The target is bacterial 6-carboxy-5,6,7,8-tetrahydropterin synthase.

Target sequence: MKKRLTKIELFKQAMNFSAGHFTIFSDSERENLHGHSFSVYVMFEAEVTNNGMTFDYGIYKEIILNICQFLDEVFLLPLKNPYLKIEEFDEYIYALFNGGKEKIPFLKRDVKLLPVRNITVEELSHWFLQQLLVNVQENQEHLIQTIEVKIFSGPGQSGSSFWSKK

Starting nanobody, numbered sequentially along the chain: EVQLVESGGGVVQPGGSLRLSCAASGFTLSFLLTYWYRQAAGIERELIATIANDGDTSYVDSVKGRFTISRDNSENTMYLQMNSLRAEDTGLYYCARQVFKSREFSYWGQGTLVTVSS

The predicted pose of the binder on its target:
């Protein structure tokens, strides 16, 4: 007998991070440095057991908050953008753009390098989802059927990434 | 108990090659985003390469084209193939994992020393 599905939504006030970034459009065009207070919404669709329960989604609240803290109060730079080169020297990270004509210095402590193509809500939601999936698989969460991560860069502007069990 | 054990370091001449290994126990490497870092004396650890659970890889520019990260899931071991080594590649090389179950965001092995000298 197939069990009923329900949606568990986690969208707490504390599920946010403030980060600097810029979007890269081409080998010569990018945004100026700026930032957002990003908000994070996570939804789990899961089977409800005969006891009327799903899984321990409380542990995922902590995981989401820890990921948010990891991304908070830093400047995010993408490792996988073909137009941006990252060079490290002593305590500095240099972002080189426009064929080396543009060189932006950062202190290492102020930067997080992410293995993503661009710092966009599309890529951030996907990366965030991958961190949750690591934990879902490690915890053997067999009742979870789908996961959505939605990241807002501001009111009314967001990107989502989805995972479904096969 | 989670463990990461690096090996394969040694002394090599400029232009030479080394292959580093990171043997994992207490967890499955293919479930995690895992990393190679290096640390020269007196400098903070520097990220050099990553491998995702789906096998997707990324590199900092200073090692692109010279270093290759890979994983053998049957041996639960991650590798770093280092070619065209330079003096500035000298340092202590660590593998690491990222799990967000607590405030502890990275877990490190003890490291393996690579020395590039003529």
């Amino acid at each position: 007998m197939k069990k009923r599905l329900t949606k568990i939504e986690l969208f707490k006030q504390a599920m946010n991070f403030s980060a600097g970034h810029f979007t890269i459009f081409s080998d010569s065009e990018r945004e100026n440095l700026h930032g957002h207070s990003f908000s994070v919404y996570v939804m789990f669709e899961a089977e409800v057991t005969n006891n009327g329960m799903t899984f321990d989604y409380g542990i995922y609240k902590e995981i989401i908050l820890n990921i948010c803290q990891f991304l908070d109060e830093v400047f995010l730079l993408p490792l996988k953008n073909p137009y941006l080169k990252i060079e490290e020297f002593d305590e500095y990270i240099y972002a080189l753009f426009n064929g080396g004509k543009e060189k932006i210095p950062f202190l290492k402590r102020d930067v997080k390098l992410l293995p993503v193509r661009n710092i966009t809500v599309e890529e951030l939601s996907h990366w965030f989802l991958q961190q949750l999936l690591v934990n879902v698989q490690e915890n053997q969460e067999h009742l979870i059927q789908t996961i959505e991560v939605k990241i807002f860069s501001g009111p009314g502007q967001s990107g989502s990434s989805f995972w479904s069990k096969k | 108990e989670v463990q990461l054990v690096e090996s394969g370091g040694g002394v090599v001449q400029p232009g030479g090659s080394l292959r580093l290994s990171c043997a994992a126990s207490g967890f499955t490497l293919s479930f995690l985003l895992t990393y190679w870092y290096r640390q020269a004396a007196g400098i903070e650890r520097e990220l050099i390469a990553t491998i995702a659970n789906d096998g997707d890889t990324s590199y900092v520019d200073s090692v692109k084209g010279r270093f290759t990260i890979s994983r053998d899931n049957s041996e639960n071991t991650m590798y770093l193939q280092m070619n065209s080594l330079r003096a500035e590649d000298t340092g202590l090389y660590y593998c690491a994992r990222q799990v967000f179950k607590s405030r502890e965001f990275s877990y490190w092995g003890q490291g393996t020393l690579v020395t590039v000298s003529s």

All structures and mutation effects described here come from a model's predictions, not from measurements.

The first mutant changes the nanobody's glutamine 98 to histidine, in CDR3, where the glutamine only grazes target Phe70. Predicted binding is stronger, and this mutant becomes the parent for further changes. His98 rests against Phe70, probably because a flat ring suits that aromatic surface. In the framework, Glu46 gains a salt bridge to target Lys108, while Leu47 loses contact with target Leu113.

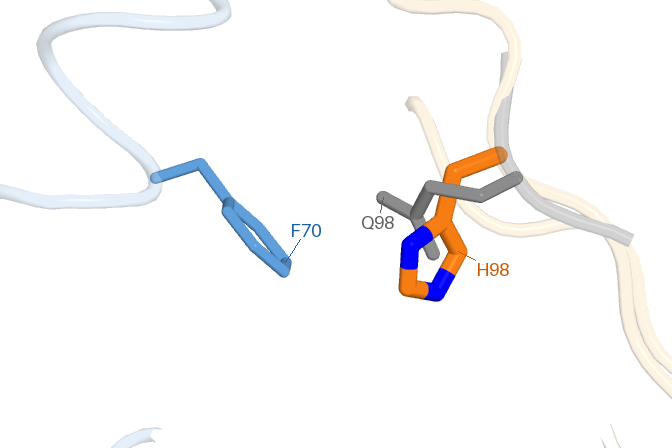
Glutamine 98 to histidine beside target Phe70, with the old side chain gray, the new one orange and the target blue. Throughout, dashed lines are the polar contacts of just the one model drawn; the discussion ignores those that don't recur across predictions.

The next mutant combines leucine 32 to valine in CDR1 with lysine 101 to threonine in CDR3. Leu32 lies against target Val134, while Lys101 touches target Asn135 and pairs with Glu138. The predicted effect is positive, and both mutations are kept. Val32 still meets Val134, Thr101 contacts target Ile63, and binder Leu47 regains Leu113. Threonine's methyl group may suit the nonpolar isoleucine, but neither mutation can be credited alone.

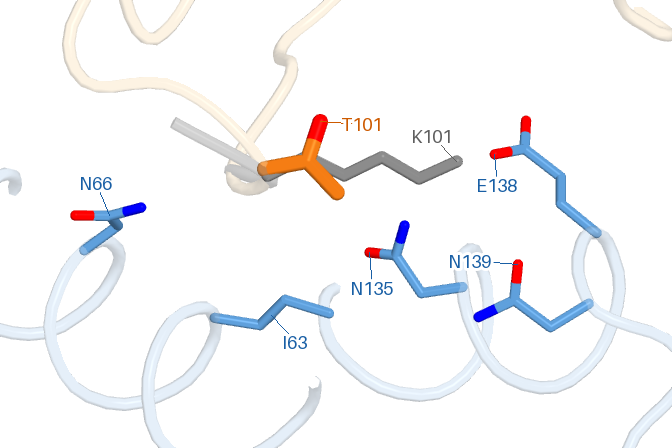
Lysine 101 to threonine, with target Ile63, Asn66, Asn135, Glu138 and Asn139.

Histidine 98 to phenylalanine replaces the ring lying against target Phe70. By the model, this mutant is far less likely to bind, so His98 stays. The nanobody cannot be placed reliably on the target. The site may need histidine's smaller size or its polar nitrogens as well as a ring.

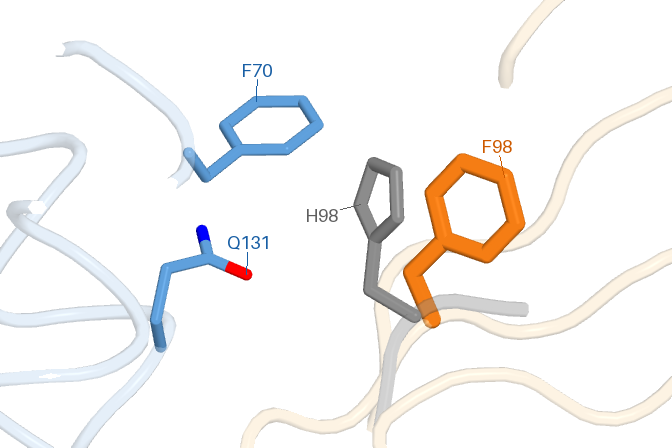
Histidine 98 to phenylalanine, with target Phe70 and Gln131.

In CDR1, phenylalanine 31 to tyrosine adds a hydroxyl to a ring that only brushes target Val134 and Gln137. Predicted binding is about the same, and the parent is retained. Tyr31 makes equally faint contacts, although binder Ser58 loses target Leu79 and binder Asp61 loses a backbone hydrogen bond to target Ile86.

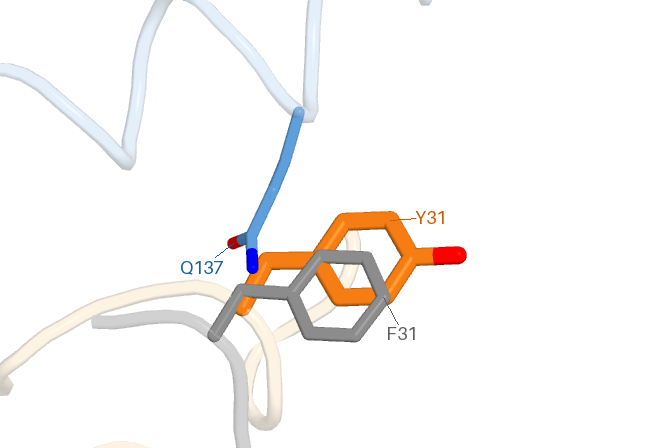
Phenylalanine 31 to tyrosine, with target Gln137.

Serine 102 to alanine removes a hydroxyl from a CDR3 residue in slight contact with target Asn66. The mutation is predicted to be very harmful and is dropped. No dependable binding geometry emerges, and so slight a contact does not explain the loss. Perhaps the serine helps to shape the loop.

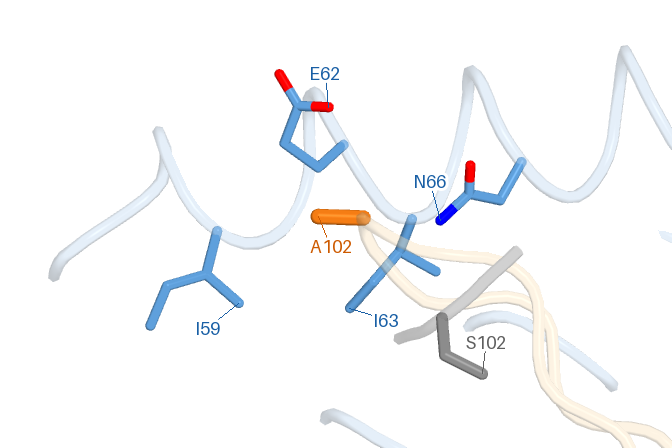
Serine 102 to alanine, overlaid on the parent's pose, with target Ile59, Glu62, Ile63 and Asn66.

Serine 106 to isoleucine alters a CDR3 residue that has no consistent contact with the target. This mutant is expected to be a much stronger binder and becomes the parent. Ile106 just reaches target Phe70, while binder Ser58 loses target Leu79. Added nonpolar surface near Phe70 may help, though the light contact hardly accounts for so large a gain.

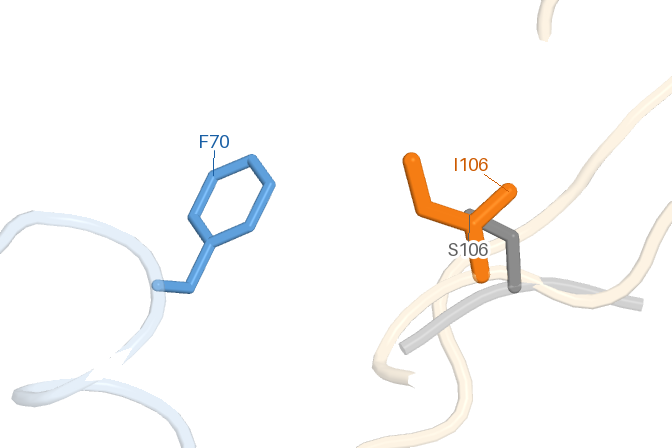
Serine 106 to isoleucine, with target Phe70.

Arginine 97 to leucine replaces a CDR3 side chain that forms a salt bridge with target Glu138. Predicted binding is much weaker, and the arginine is retained. Leu97 finds no lasting partner. The binder's backbone hydrogen bond to target Asn66 passes from Phe100 to Thr101, Phe100 bonds to target Asn135 instead, and Thr101 leaves target Ile63. The charge pair probably helps hold the loop in position.

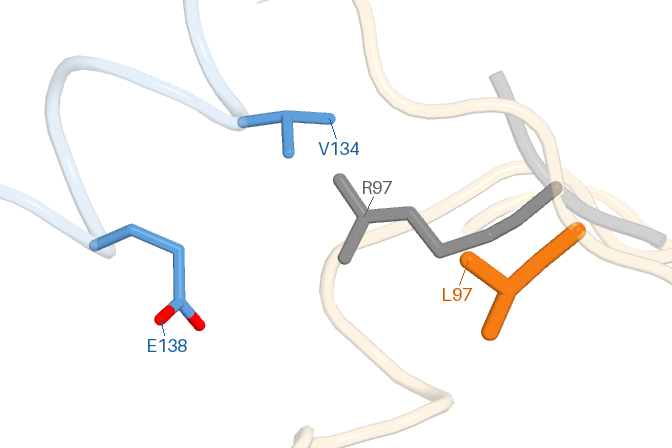
Arginine 97 to leucine, with target Val134 and Glu138.

Isoleucine 106 to phenylalanine enlarges the side chain that skims target Phe70. The mutation is predicted to be helpful and is carried forward. Phe106 makes fuller contact with Phe70, plausibly because its ring reaches farther and offers a broader face. Elsewhere in the binder, Ser58 regains target Leu79 and Arg103 hydrogen-bonds to target Asn66, while Phe100 no longer packs against that asparagine.

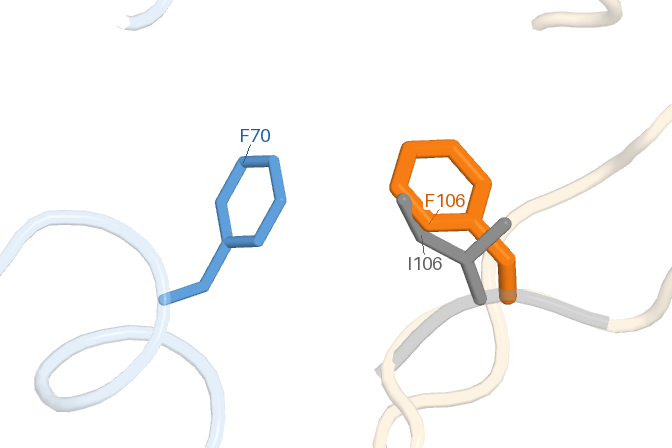
Isoleucine 106 to phenylalanine, with target Phe70.

Arginine 103 to histidine changes a CDR3 residue that leans on target Asn66 and hydrogen-bonds to it. The predicted effect is neutral, and the parent stands. His103 only brushes target Asn66 and Gln69, but binder Phe100 settles against Asn66 again. Either this compensates, or the hydrogen bond contributes little.

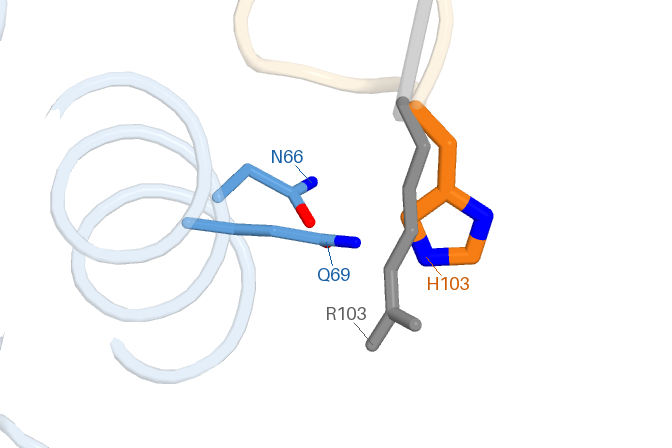
Arginine 103 to histidine, with target Asn66 and Gln69.

In CDR2, tyrosine 59 to methionine exchanges a residue in marginal contact with target Leu79. The change is predicted to be harmless but brings no gain, so it is not kept. Met59 has the same marginal contact, suggesting that neither side chain adds much to the interface.

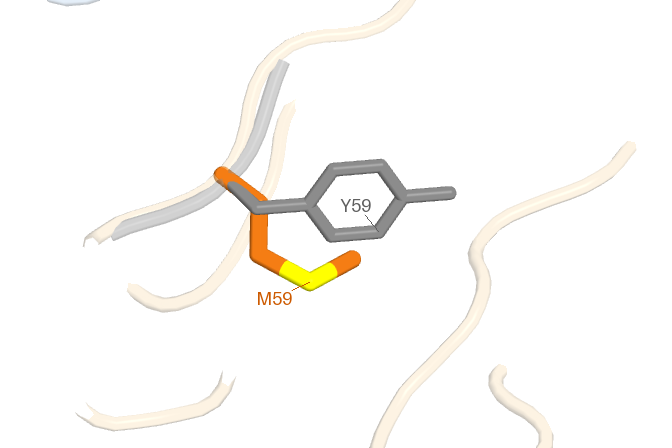
Tyrosine 59 to methionine, with no target residue near enough to be drawn.

Histidine 98 to glutamate puts an acid in place of the ring that now sits against target Phe70 and Trp127. A weaker binder is expected, and the histidine stays. Glu98 only skims these residues and target Gln131. Binder Phe100 picks up Trp127, but binder Thr50 and Ser58 lose target Pro115 and Leu79, respectively. A carboxylate is probably a poor match for these aromatic faces.

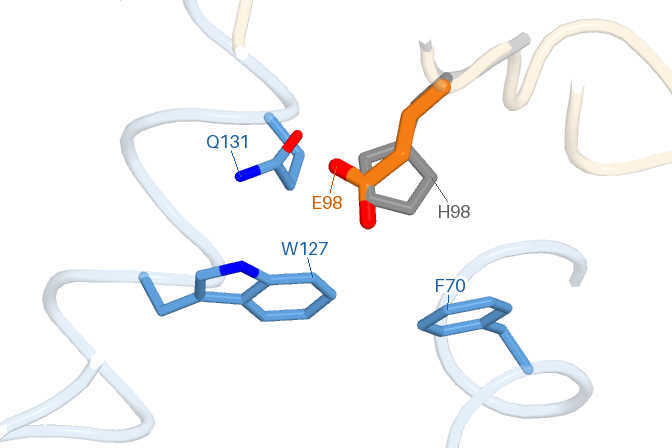
Histidine 98 to glutamate, with target Phe70, Trp127 and Gln131.

Phenylalanine 31 to serine removes the CDR1 ring that lightly touches target Val134 and Gln137. By the model, the mutant is about as likely to bind as the parent, which is retained. Ser31 touches both just as lightly, so the ring appears dispensable.

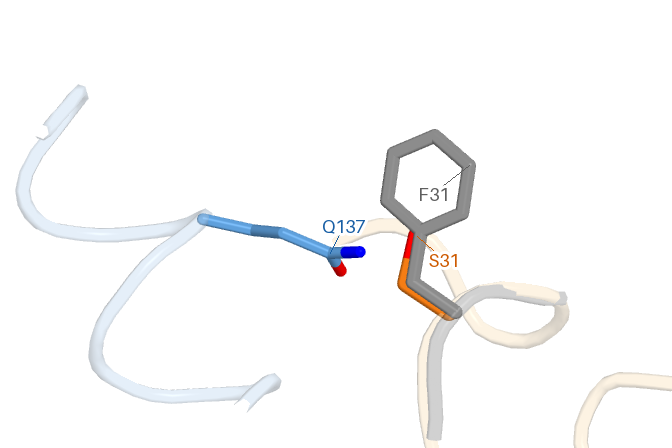
Phenylalanine 31 to serine, with target Gln137.

Another mutant pairs serine 58 to asparagine in CDR2 with serine 102 to glycine in CDR3. Ser58 lies against target Leu79 and Lys80, and Ser102 grazes target Asn66. The predicted effect is negative, and neither mutation is kept. Asn58 preserves both contacts, the Gly102 backbone hydrogen-bonds to Asn66, and binder Phe100 packs against Asn66, but binder Thr50 loses target Pro115. Glycine might loosen a loop that serine supports, consistent with the alanine mutant, although the two effects cannot be separated.

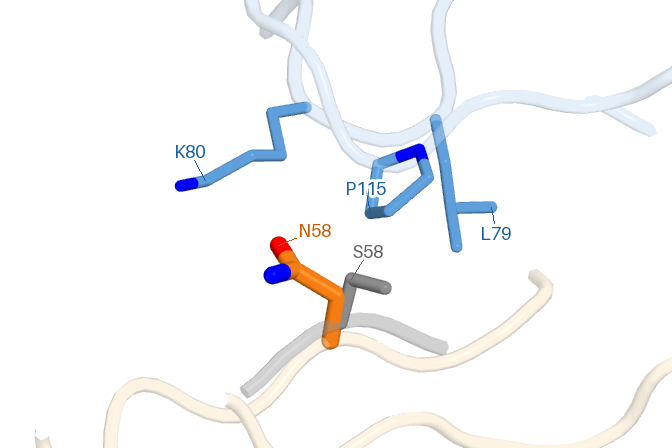
Serine 58 to asparagine, with target Leu79, Lys80 and Pro115.

Phenylalanine 31 to threonine places a small, branched side chain where the ring brushes target Val134 and Gln137. Predicted binding is essentially unchanged, and Phe31 remains. Threonine makes the same faint contacts as tyrosine and serine, which fits a tolerant position at the rim of the interface.

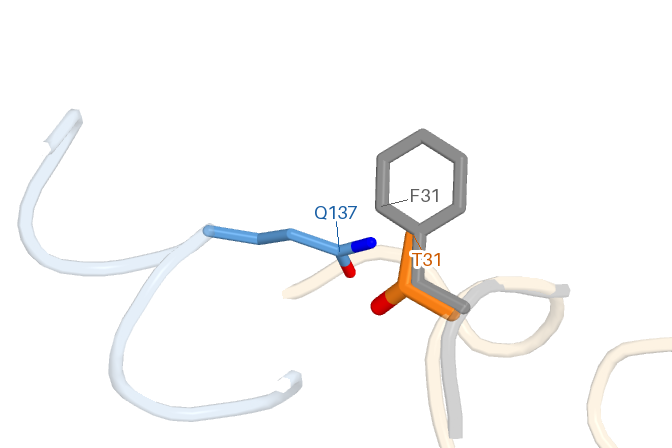
Phenylalanine 31 to threonine, with target Gln137.

Arginine 97 to serine substitutes a short polar residue for the salt-bridge partner of target Glu138. The model finds this mutant far less likely to bind, and it is set aside. Its placement on the target is too uncertain to assign contacts. Since polar serine and nonpolar leucine both fare poorly, arginine's charge and reach are probably what matter.

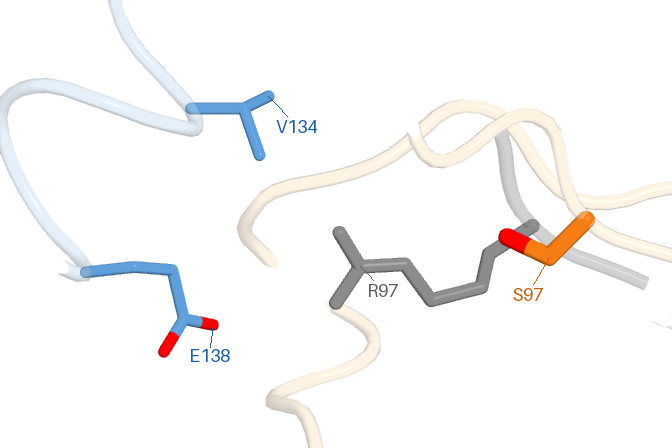
Arginine 97 to serine, with target Val134 and Glu138.

Histidine 98 to aspartate exchanges the ring against target Phe70 and Trp127 for a short acid. Predicted binding is weaker, so the parent is unchanged. Asp98 loses both aromatic partners and only grazes target Gln131, while binder Phe100 gains contact with Trp127. As with glutamate, lost ring packing and a poorly placed charge are the likely causes.

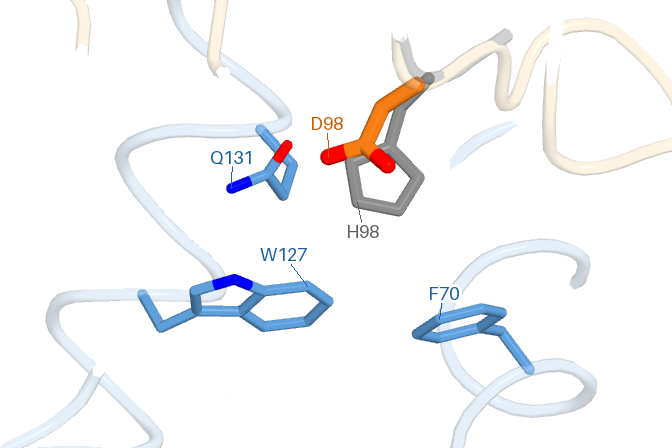
Histidine 98 to aspartate, with target Phe70, Trp127 and Gln131.

The best design of the series carries leucine 32 to valine, glutamine 98 to histidine, lysine 101 to threonine and, by way of isoleucine, serine 106 to phenylalanine. It is expected to be a much stronger binder than the starting nanobody, and its interface is predicted with confidence.

Final sequence: EVQLVESGGGVVQPGGSLRLSCAASGFTLSFVLTYWYRQAAGIERELIATIANDGDTSYVDSVKGRFTISRDNSENTMYLQMNSLRAEDTGLYYCARHVFTSREFFYWGQGTLVTVSS

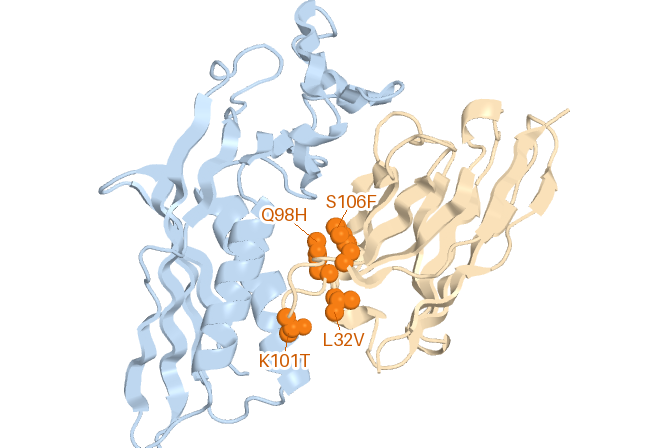
The final complex, with the target pale blue, the nanobody pale orange and the side chains that differ from the start as orange spheres.

Against this target, the predictions favor a CDR3 that gathers rings around target Phe70, using His98, Phe100, Phe105 and Phe106. Position 106 does best with a large nonpolar side chain, while position 98, which also meets target Trp127, prefers histidine to every alternative tried. The predictions also favor a long, positive side chain at 97 to pair with target Glu138, and serine at 102 despite its slight contact. Val32 and Thr101, favored as a pair, set small branched side chains against target Val134 and Ile63.

Other modelled contacts, not tested by mutation, broaden the interface. Binder Glu46 and Asp56 form salt bridges with target Lys108 and Lys80, binder Asp61 hydrogen-bonds to the backbone of target Ile86, and binder Leu33, Leu47 and Thr50 cover the patch formed by target Leu113 and Pro115.

Binder positions 31, 59 and 103 accept the substitutions tried, without predicted benefit. The changes to avoid, by the model, are phenylalanine or an acid at 98, loss of the arginine at 97, alanine at 102, and asparagine at 58 combined with glycine at 102.